A nanobody against a bacterial nucleotidyltransferase

A phenylalanine on one of the target's helices stood out at this site, with the nanobody's framework and CDR2 gathered around its ring. The target was a bacterial nucleotidyltransferase, or possibly one domain of it. All structures and outcomes here were predicted from a structural model, so they are plausible but untested by experiment.

Target sequence: MKIHIDKKALAEFCRRHRIRKLAFFGSVLRDDFGPASDVDVLVEFESGARVGLIRLAGIENELSELLGRKVDLNTPGCLSPYFRDEVLREAEVVHEQA

Starting nanobody: EVQLVESGGGLVQAGGSLRLSCAASGFIFRLKDMTWYRQAPGKEREWVAAILISGYAGYADSVKGRFTISRDNSKNTVYLQMNSLKPEDTAVYYCNVEERIDADSVREYWGQGTQVTVSS

The two are predicted to dock like this:
Amino acid sequence: MKIHIDKKALAEFCRRHRIRKLAFFGSVLRDDFGPASDVDVLVEFESGARVGLIRLAGIENELSELLGRKVDLNTPGCLSPYFRDEVLREAEVVHEQA
Amino acid sequence: EVQLVESGGGLVQAGGSLRLSCAASGFIFRLKDMTWYRQAPGKEREWVAAILISGYAGYADSVKGRFTISRDNSKNTVYLQMNSLKPEDTAVYYCNVEERIDADSVREYWGQGTQVTVSS
């Protein structure tokens, strides 16, 4: 992981937004992560949480502030089915509800 | 109106290279993930490569190490650099964009495709 993560603050953020699972993927996990790199994040919301585009954008901005880097927020349902499996295999889960 | 126009296809010898382009309009390009698919005659359309708005790229196993997807947000264009081409790469190549509707669903748009033919 090429950034520092306050796991307590992240867990509180996830609980506030009803995020069941949050993972990082992409360059933040590799040596090619640079100062201009965005942070690729995959989130799964709790069952029954209906999250529209405006709320998604707000969550993305808040997480960007929390991490101090621009976040590109992704969900499994919005990734291409074939690409989603590769992302899920690579991703590093940093928060998951029990 | 979303429009995707592929170009750069053609006939090439095995081992050769081609660069495909997909010019996009009708949406905010820098805010969308872009995908290449291909379809050979008599076969189902298959995923080739995708590039996220972050620049993160993924590839099908059959093309890894030979193909590179890239994007130029100033030109609203996604590219597919295809090297070490094989006859098995012969197909119509399609550009695809997915528009998010909410956290769980997308709407897909397709270009008309560009033909790539690799002779042995």
């Amino acid at each position: 992981m090429k950034i520092h993560i306050d796991k307590k603050a992240l867990a509180e953020f996830c609980r506030r937004h009803r995020i069941r699972k949050l993972a990082f993927f992409g360059s933040v996990l590799r040596d090619d992560f640079g100062p201009a790199s965005d942070v690729d994040v995959l989130v799964e919301f709790e069952s029954g949480a209906r999250v529209g585009l405006i709320r998604l954008a707000g969550i993305e901005n808040e997480l960007s502030e929390l991490l101090g880097r621009k976040v590109d927020l992704n969900t499994p349902g919005c990734l291409s089915p074939y690409f989603r499996d590769e992302v899920l295999r690579e991703a590093e889960v940093v928060h998951e509800q029990a | 109106e979303v429009q995707l126009v592929e170009s750069g296809g053609g006939l090439v010898q095995a081992g050769g290279s081609l660069r495909l382009s997909c010019a996009a309009s009708g949406f905010i390009f820098r805010l969308k993930d872009m995908t290449w698919y291909r379809q050979a005659p008599g076969k189902e359309r298959e995923w080739v490569a995708a590039i996220l708005i972050s620049g993160y790229a993924g590839y099908a196993d059959s093309v890894k190490g030979r193909f590179t997807i890239s994007r130029d947000n100033s030109k609203n264009t996604v590219y597919l650099q295809m090297n070490s081409l094989k006859p098995e790469d012969t197909a119509v190549y399609y550009c695809n964009v997915e528009e998010r509707i909410d956290a769980d669903s997308v709407r897909e748009y397709w270009g008309q495709g560009t033909q790539v033919t690799v002779s042995s």

Numbering ran sequentially along each chain, without an antibody scheme. At the start, binder Trp47, Ala50, Leu52 and Tyr56 surrounded that ring, target Phe83. In CDR3, binder Arg100 and Val106 rested against target Cys78, while binder Ala103 sat among target Phe45, Val51 and Leu56. Each variant was built on and compared with the incumbent, the best design up to that point.

The first variant combined I101F and V106L in CDR3, and computed binding went down. Binder Ile101 had only grazed target Leu53, whereas Val106 had packed against target Cys78. The variant could not be placed reliably, so its contacts offered no explanation, and neither substitution could be blamed alone. The starting design remained the incumbent.

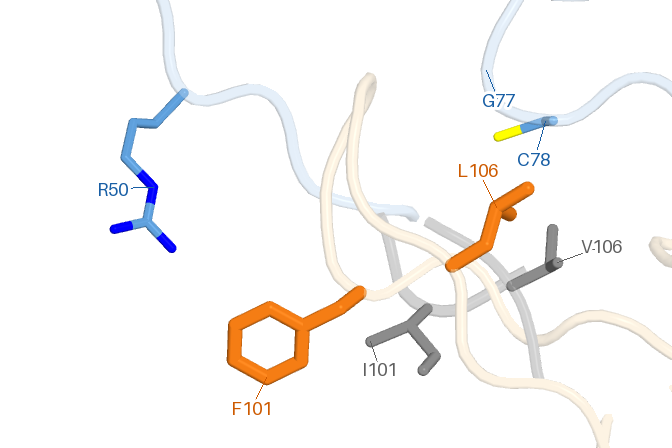
V106L and I101F near target Arg50, Gly77 and Cys78, with old side chains in gray, new ones in orange and target residues in blue. Throughout, dashed lines are the polar contacts of just the one model drawn; a bond that most other predictions lack is treated as absent in the text.

With R100Y in CDR3, the modelled interaction got weaker. Besides touching target Cys78, the arginine had hydrogen-bonded to target Asn74 and the backbone of Leu73. No trustworthy pose emerged for the tyrosine variant, which was dropped. A rigid ring may have been unable to reproduce the reach of a long, flexible hydrogen-bond donor.

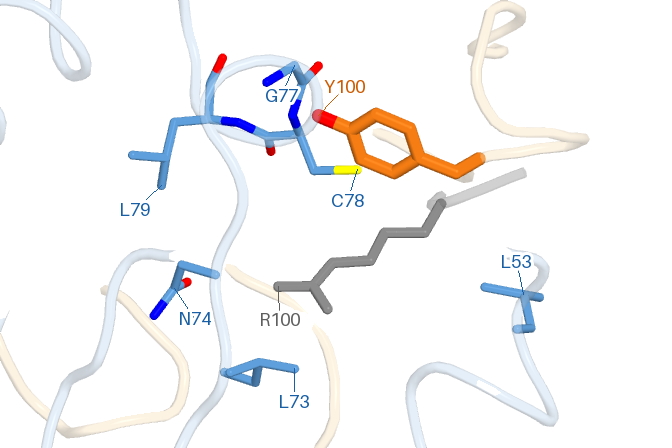
R100Y, laid onto the earlier design's pose, with target Leu73, Asn74 and Cys78.

K32Q in CDR1 raised computed binding, and this variant became the incumbent. Neither lysine nor glutamine held a steady contact with the target, and a salt bridge between binder Lys64 and target Glu86 disappeared. The substitution removed a positive charge, but the contacts did not account for the gain.

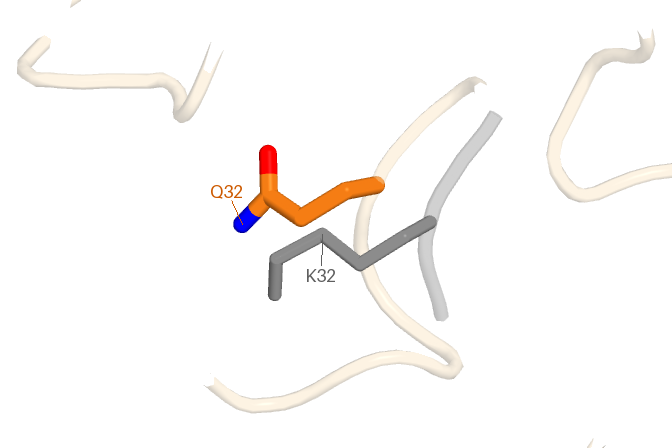
K32Q, with no target residue close enough to be drawn.

Pairing F29Q in CDR1 with E98A in CDR3 made the modelled interaction much stronger. Binder Phe29 had lacked a steady partner, while Gln29 lay against target Leu53. Binder Glu98 had skimmed the target stretch from Cys78 to Pro81, and Ala98 kept no steady contact. Elsewhere, binder Arg30 formed a salt bridge with target Glu60, and binder Gln32 hydrogen-bonded to target Asn74 and met Cys78, although binder Trp47 left target Phe83. A better-seated CDR1 was a plausible cause, but the credit could not be divided. Both substitutions were carried forward.

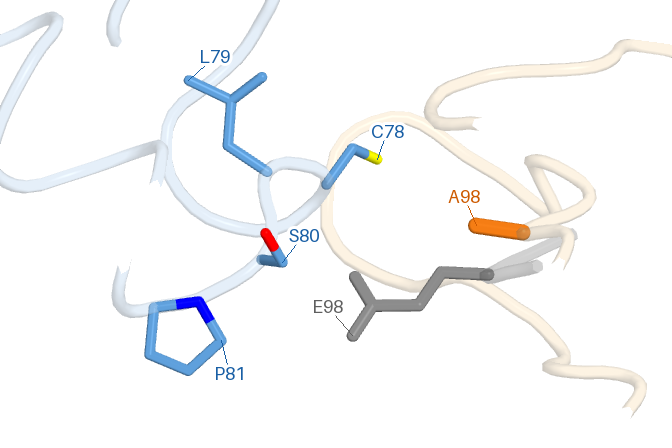
E98A beside target Cys78, Leu79, Ser80 and Pro81.

Computed binding held about level with I101W in CDR3. Like the isoleucine before it, the tryptophan only brushed target Leu53. The extra hydrophobic surface apparently found nothing to bury itself against, and the incumbent stayed.

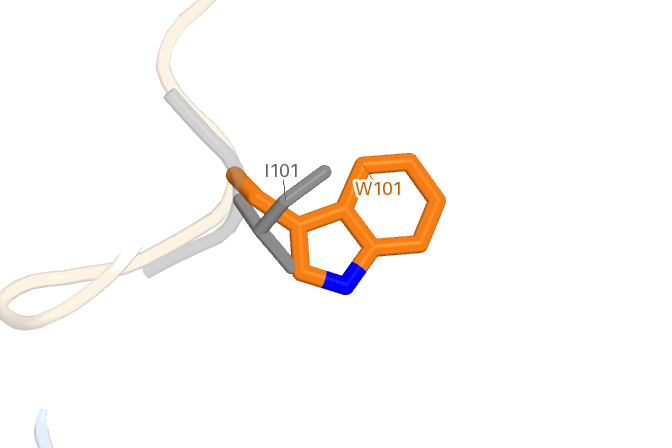
I101W, with no target residue near enough to be shown.

D102Y, one position along, left the modelled interaction essentially unchanged. The aspartate had lightly touched the target around Val51 to Leu56 and at Cys78, whereas the tyrosine leaned on target Arg50. Binder Asp104 gained hydrogen bonds to target Thr75 and the Gly77 backbone, but binder Ala103 lost its contact with target Phe45. These changes brought no net benefit, and the substitution was not kept.

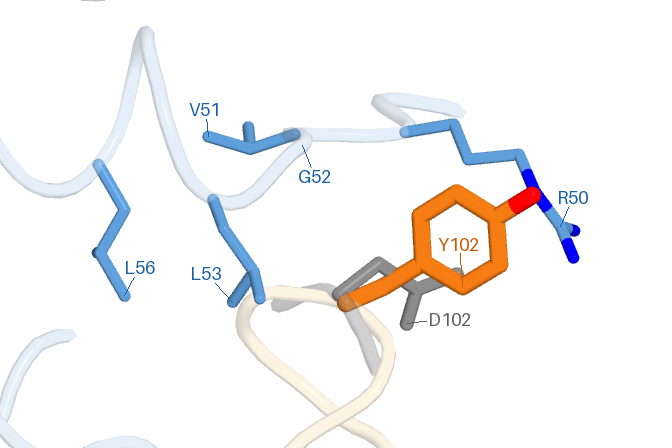
D102Y with target Arg50, Val51, Gly52, Leu53 and Leu56.

L52S in CDR2 lowered computed binding. The leucine had reached a hydrophobic patch formed by target Phe25, Leu79 and Phe83, of which serine retained only Phe83. A small polar side chain probably left that patch poorly covered. New packing of binder Asp33 against target Ser80 and a hydrogen bond from binder Tyr37 to target Tyr82 did not compensate, so leucine stayed.

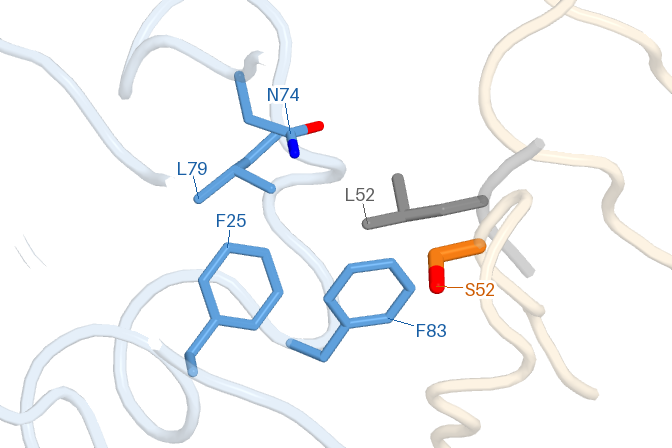
L52S with target Phe25, Asn74, Leu79 and Phe83.

The modelled interaction became much weaker with Y56R in CDR2. The tyrosine had lain against target Phe25, Gly26, Phe83 and Val87 while hydrogen-bonding to Glu90. Arginine still touched target Phe83 and made a salt bridge with Glu90, but it gave up the other packing and brought its positive charge near the target's Arg30. Binder Asp33 also came away from target Phe83. The ion pair seemed a poor exchange for a ring that supplied both packing and a hydrogen bond, and the variant was discarded.

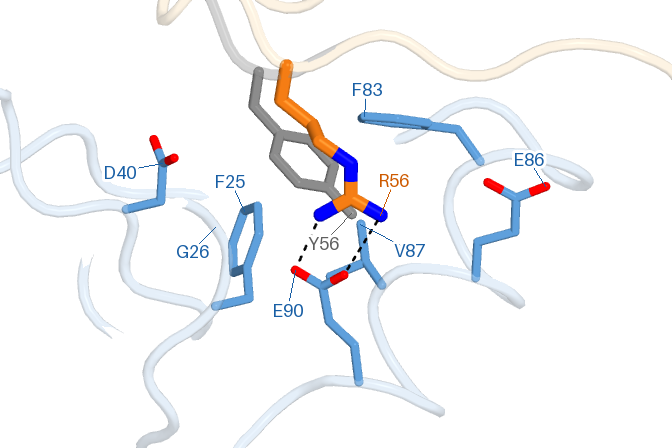
Y56R among target Phe25, Gly26, Phe83, Val87 and Glu90.

Y59F in CDR2 together with D104S in CDR3 produced no clear shift in computed binding. Binder Tyr59 had made no steady contact, and Phe59 just reached target Glu86. Binder residue 104 stayed at the fringe of target Gly77 and Cys78. Binder Trp47 regained target Phe83 as binder Gln29 lost target Leu53, and neither substitution was retained.

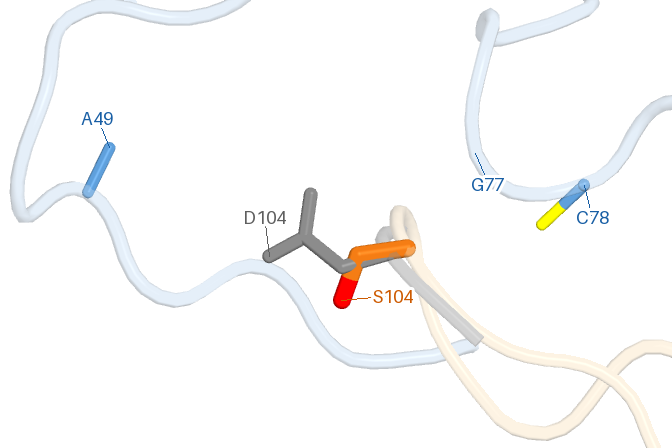
D104S near target Ala49, Gly77 and Cys78.

After D102V in CDR3, the modelled interaction was about as strong as before. Valine settled against target Gly52, where aspartate had made only glancing contact. Binder Trp47 returned to target Phe83, and binder Asp104 again hydrogen-bonded to target Thr75 and the Gly77 backbone. Such bonds at an interface's rim may do little more than replace bonds to water. The incumbent stood.

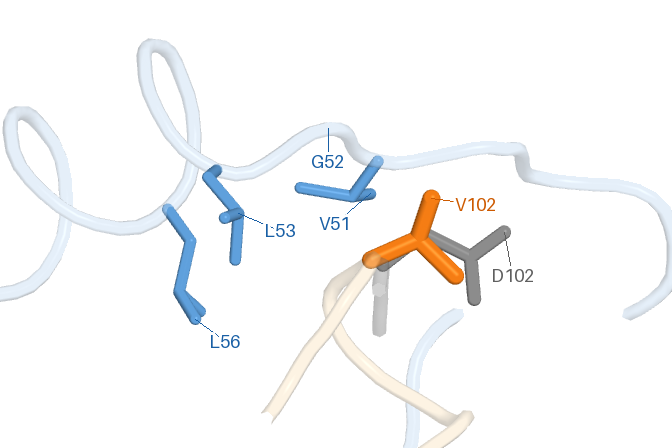
D102V alongside target Val51, Gly52, Leu53 and Leu56.

The CDR2 pair I51V and L52Y sent computed binding sharply down. Binder Ile51 had grazed target Phe83, and valine lost that touch. Binder Tyr52 kept target Leu79 and Phe83 but exchanged Phe25 for Asn74. Packing was also lost between binder Asp33 and target Phe83, and between binder Ser54 and target Asp72. The larger ring may have displaced its neighbours, though the two effects were not separated. Both substitutions were dropped.

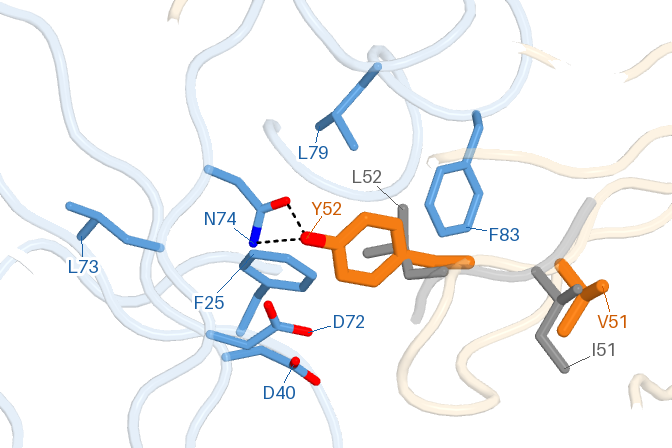
L52Y and I51V with target Phe25, Asp72, Asn74, Leu79 and Phe83.

When L52Q was combined with G58Q, also in CDR2, the modelled interaction weakened greatly. Binder Gln52 held on to target Phe83 but lost Phe25 and Leu79, as serine had. Binder Gln58 pressed against target Phe83, which glycine had scarcely reached. Lost hydrophobic cover was a likely contributor, although replacing glycine could have carried its own cost. The incumbent was kept.

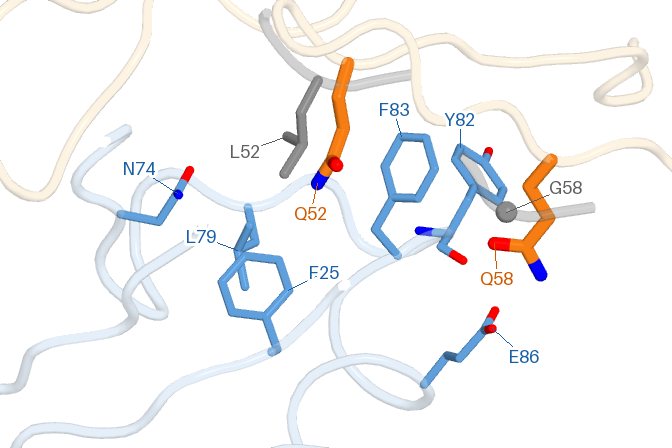
L52Q and G58Q with target Phe25, Leu79, Tyr82, Phe83 and Glu86.

Computed binding went up with D33L in CDR1. The aspartate had touched target Phe83 and hydrogen-bonded to the side chain and backbone of Ser80. Leucine gave up those bonds and nestled against target Leu79 and Phe83, suggesting that this spot suited a hydrocarbon better than a partly buried charge. Binder Gln32 gained a hydrogen bond to target Asp72, and binder Trp47 and Leu52 gained packing with target Phe83 and Asn74, respectively. Binder Gln29, Gln32 and Tyr56 lost their respective contacts with target Leu53, Cys78 and Val87. This variant became the incumbent.

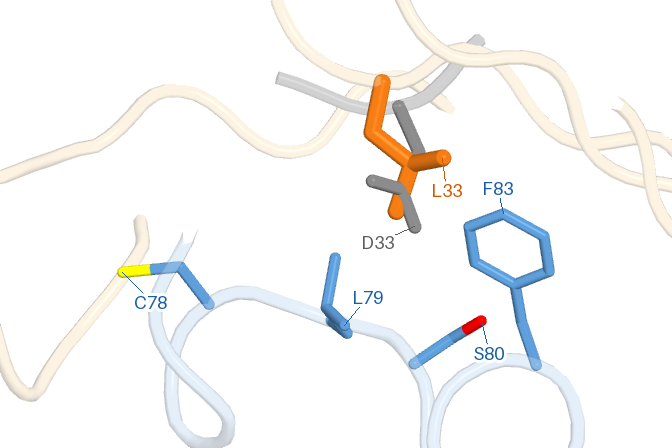
D33L beside target Cys78, Leu79, Ser80 and Phe83.

D104S on its own made no appreciable difference to the modelled interaction. Serine, like aspartate, only skirted target Gly77 and Cys78, consistent with a peripheral position in CDR3. The salt bridge from binder Lys64 to target Glu86 reappeared without evident benefit, and the substitution was set aside.

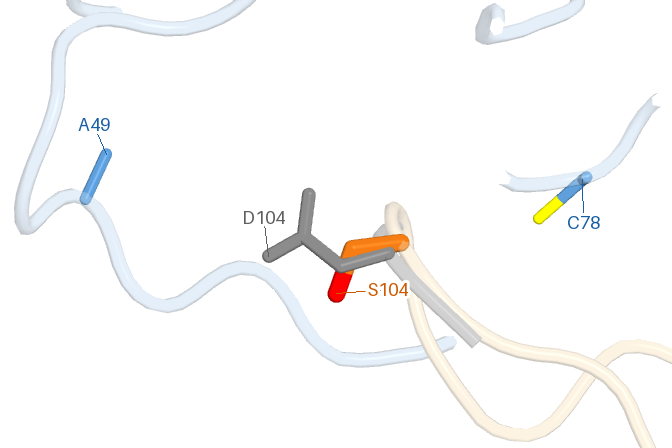
D104S with target Ala49 and Cys78.

With Y56I in CDR2 and R100K in CDR3, computed binding fell steeply. Binder Ile56 kept target Phe25 and Gly26 and added Asp40, but lost Phe83 and Glu90, including the hydrogen bond. Binder Lys100 preserved arginine's contacts with the target's Leu73 backbone and Cys78, and added Leu53 and Leu56. Binder Gln32 traded its bond to target Asp72 for contact with Cys78, and binder Leu52 left target Asn74. Given Y56R, losing the tyrosine seemed the likelier cause, but this pair could not establish that. Neither substitution was kept.

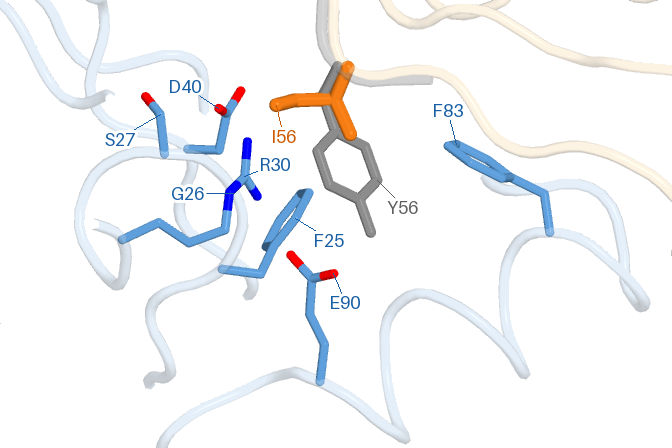
Y56I among target Phe25, Gly26, Asp40, Phe83 and Glu90.

L52F in CDR2 weakened the modelled interaction. Phenylalanine retained leucine's contacts with target Phe25, Asn74 and Phe83 and extended to Leu79 and Val87. However, binder Ser54 no longer packed against target Asp72, nor binder Tyr56 against target Glu90. The ring probably won its contacts at its neighbours' expense, implying that shape mattered here as well as hydrophobicity. Leucine remained.

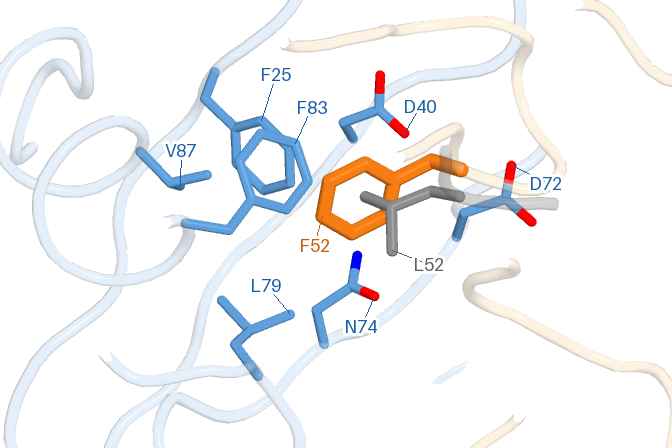
L52F with target Phe25, Asn74, Leu79, Phe83 and Val87.

D102K in CDR3 left computed binding about where it was. Despite the reversed charge, lysine made only faint contact with target Val51, Leu53 and Cys78, much as aspartate had. The hydrogen bonds from binder Asp104 to target Thr75 and the Gly77 backbone appeared once more, again with no gain, and the incumbent held.

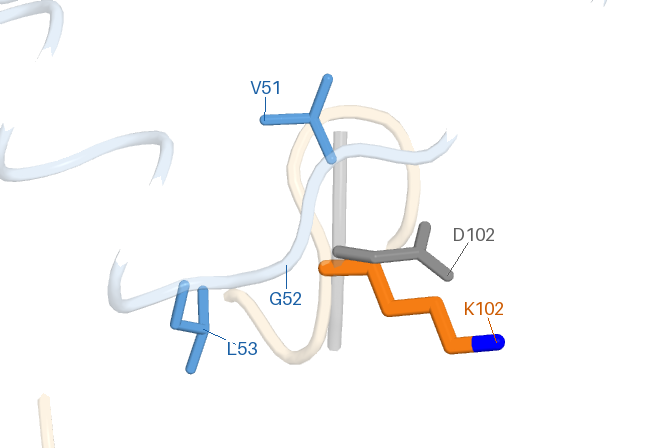
D102K near target Val51, Gly52 and Leu53.

The best design overall carried F29Q, K32Q, D33L and E98A, and its modelled interaction was much stronger than that of the starting nanobody, with a confidently predicted interface.

Final nanobody: EVQLVESGGGLVQAGGSLRLSCAASGFIQRLQLMTWYRQAPGKEREWVAAILISGYAGYADSVKGRFTISRDNSKNTVYLQMNSLKPEDTAVYYCNVAERIDADSVREYWGQGTQVTVSS

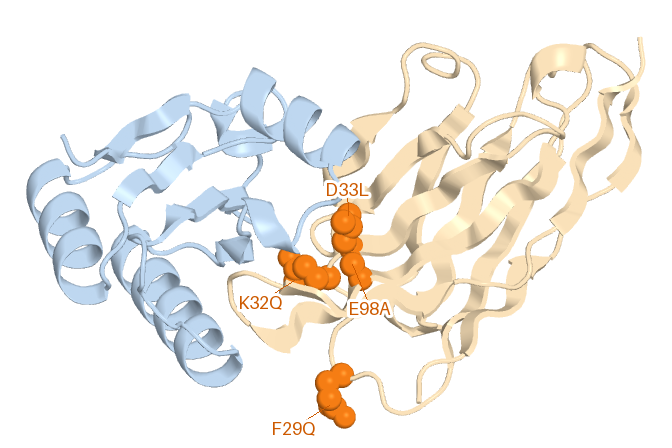
The whole final complex, with the target in pale blue, the binder in pale orange and the side chains that differ from the start as orange spheres.

The predictions favored a binder that covered the hydrophobic patch of target Phe25, Leu79 and Phe83 with well-fitting side chains: leucines at binder positions 33 and 52, supported by Trp47 and Ala50, and a tyrosine at 56 whose hydroxyl reached target Glu90. Polar partners surrounded this core, with binder Gln32 bonding to target Asp72 and Asn74, binder Ser54 to target Asp40, and binder Arg30 pairing with target Glu60. In CDR3, binder Arg100 bonded to the target's Leu73 backbone and joined binder Val106 on target Cys78, while the small binder Ala103 made a backbone hydrogen bond with target Val51. Binder Gln29 and Ala98 were favored as a pair, although neither held a firm contact in the final model.

The predictions argued against polar or aromatic replacements for binder Leu52, against giving up Tyr56 even for a salt bridge, against tyrosine at 100, and against the combination of I101F and V106L. Single substitutions at binder positions 101, 102 and 104 changed little. Overall, computed binding appeared to depend more on a close fit around target Phe83 and a well-seated CDR1 than on extra contacts at the rim.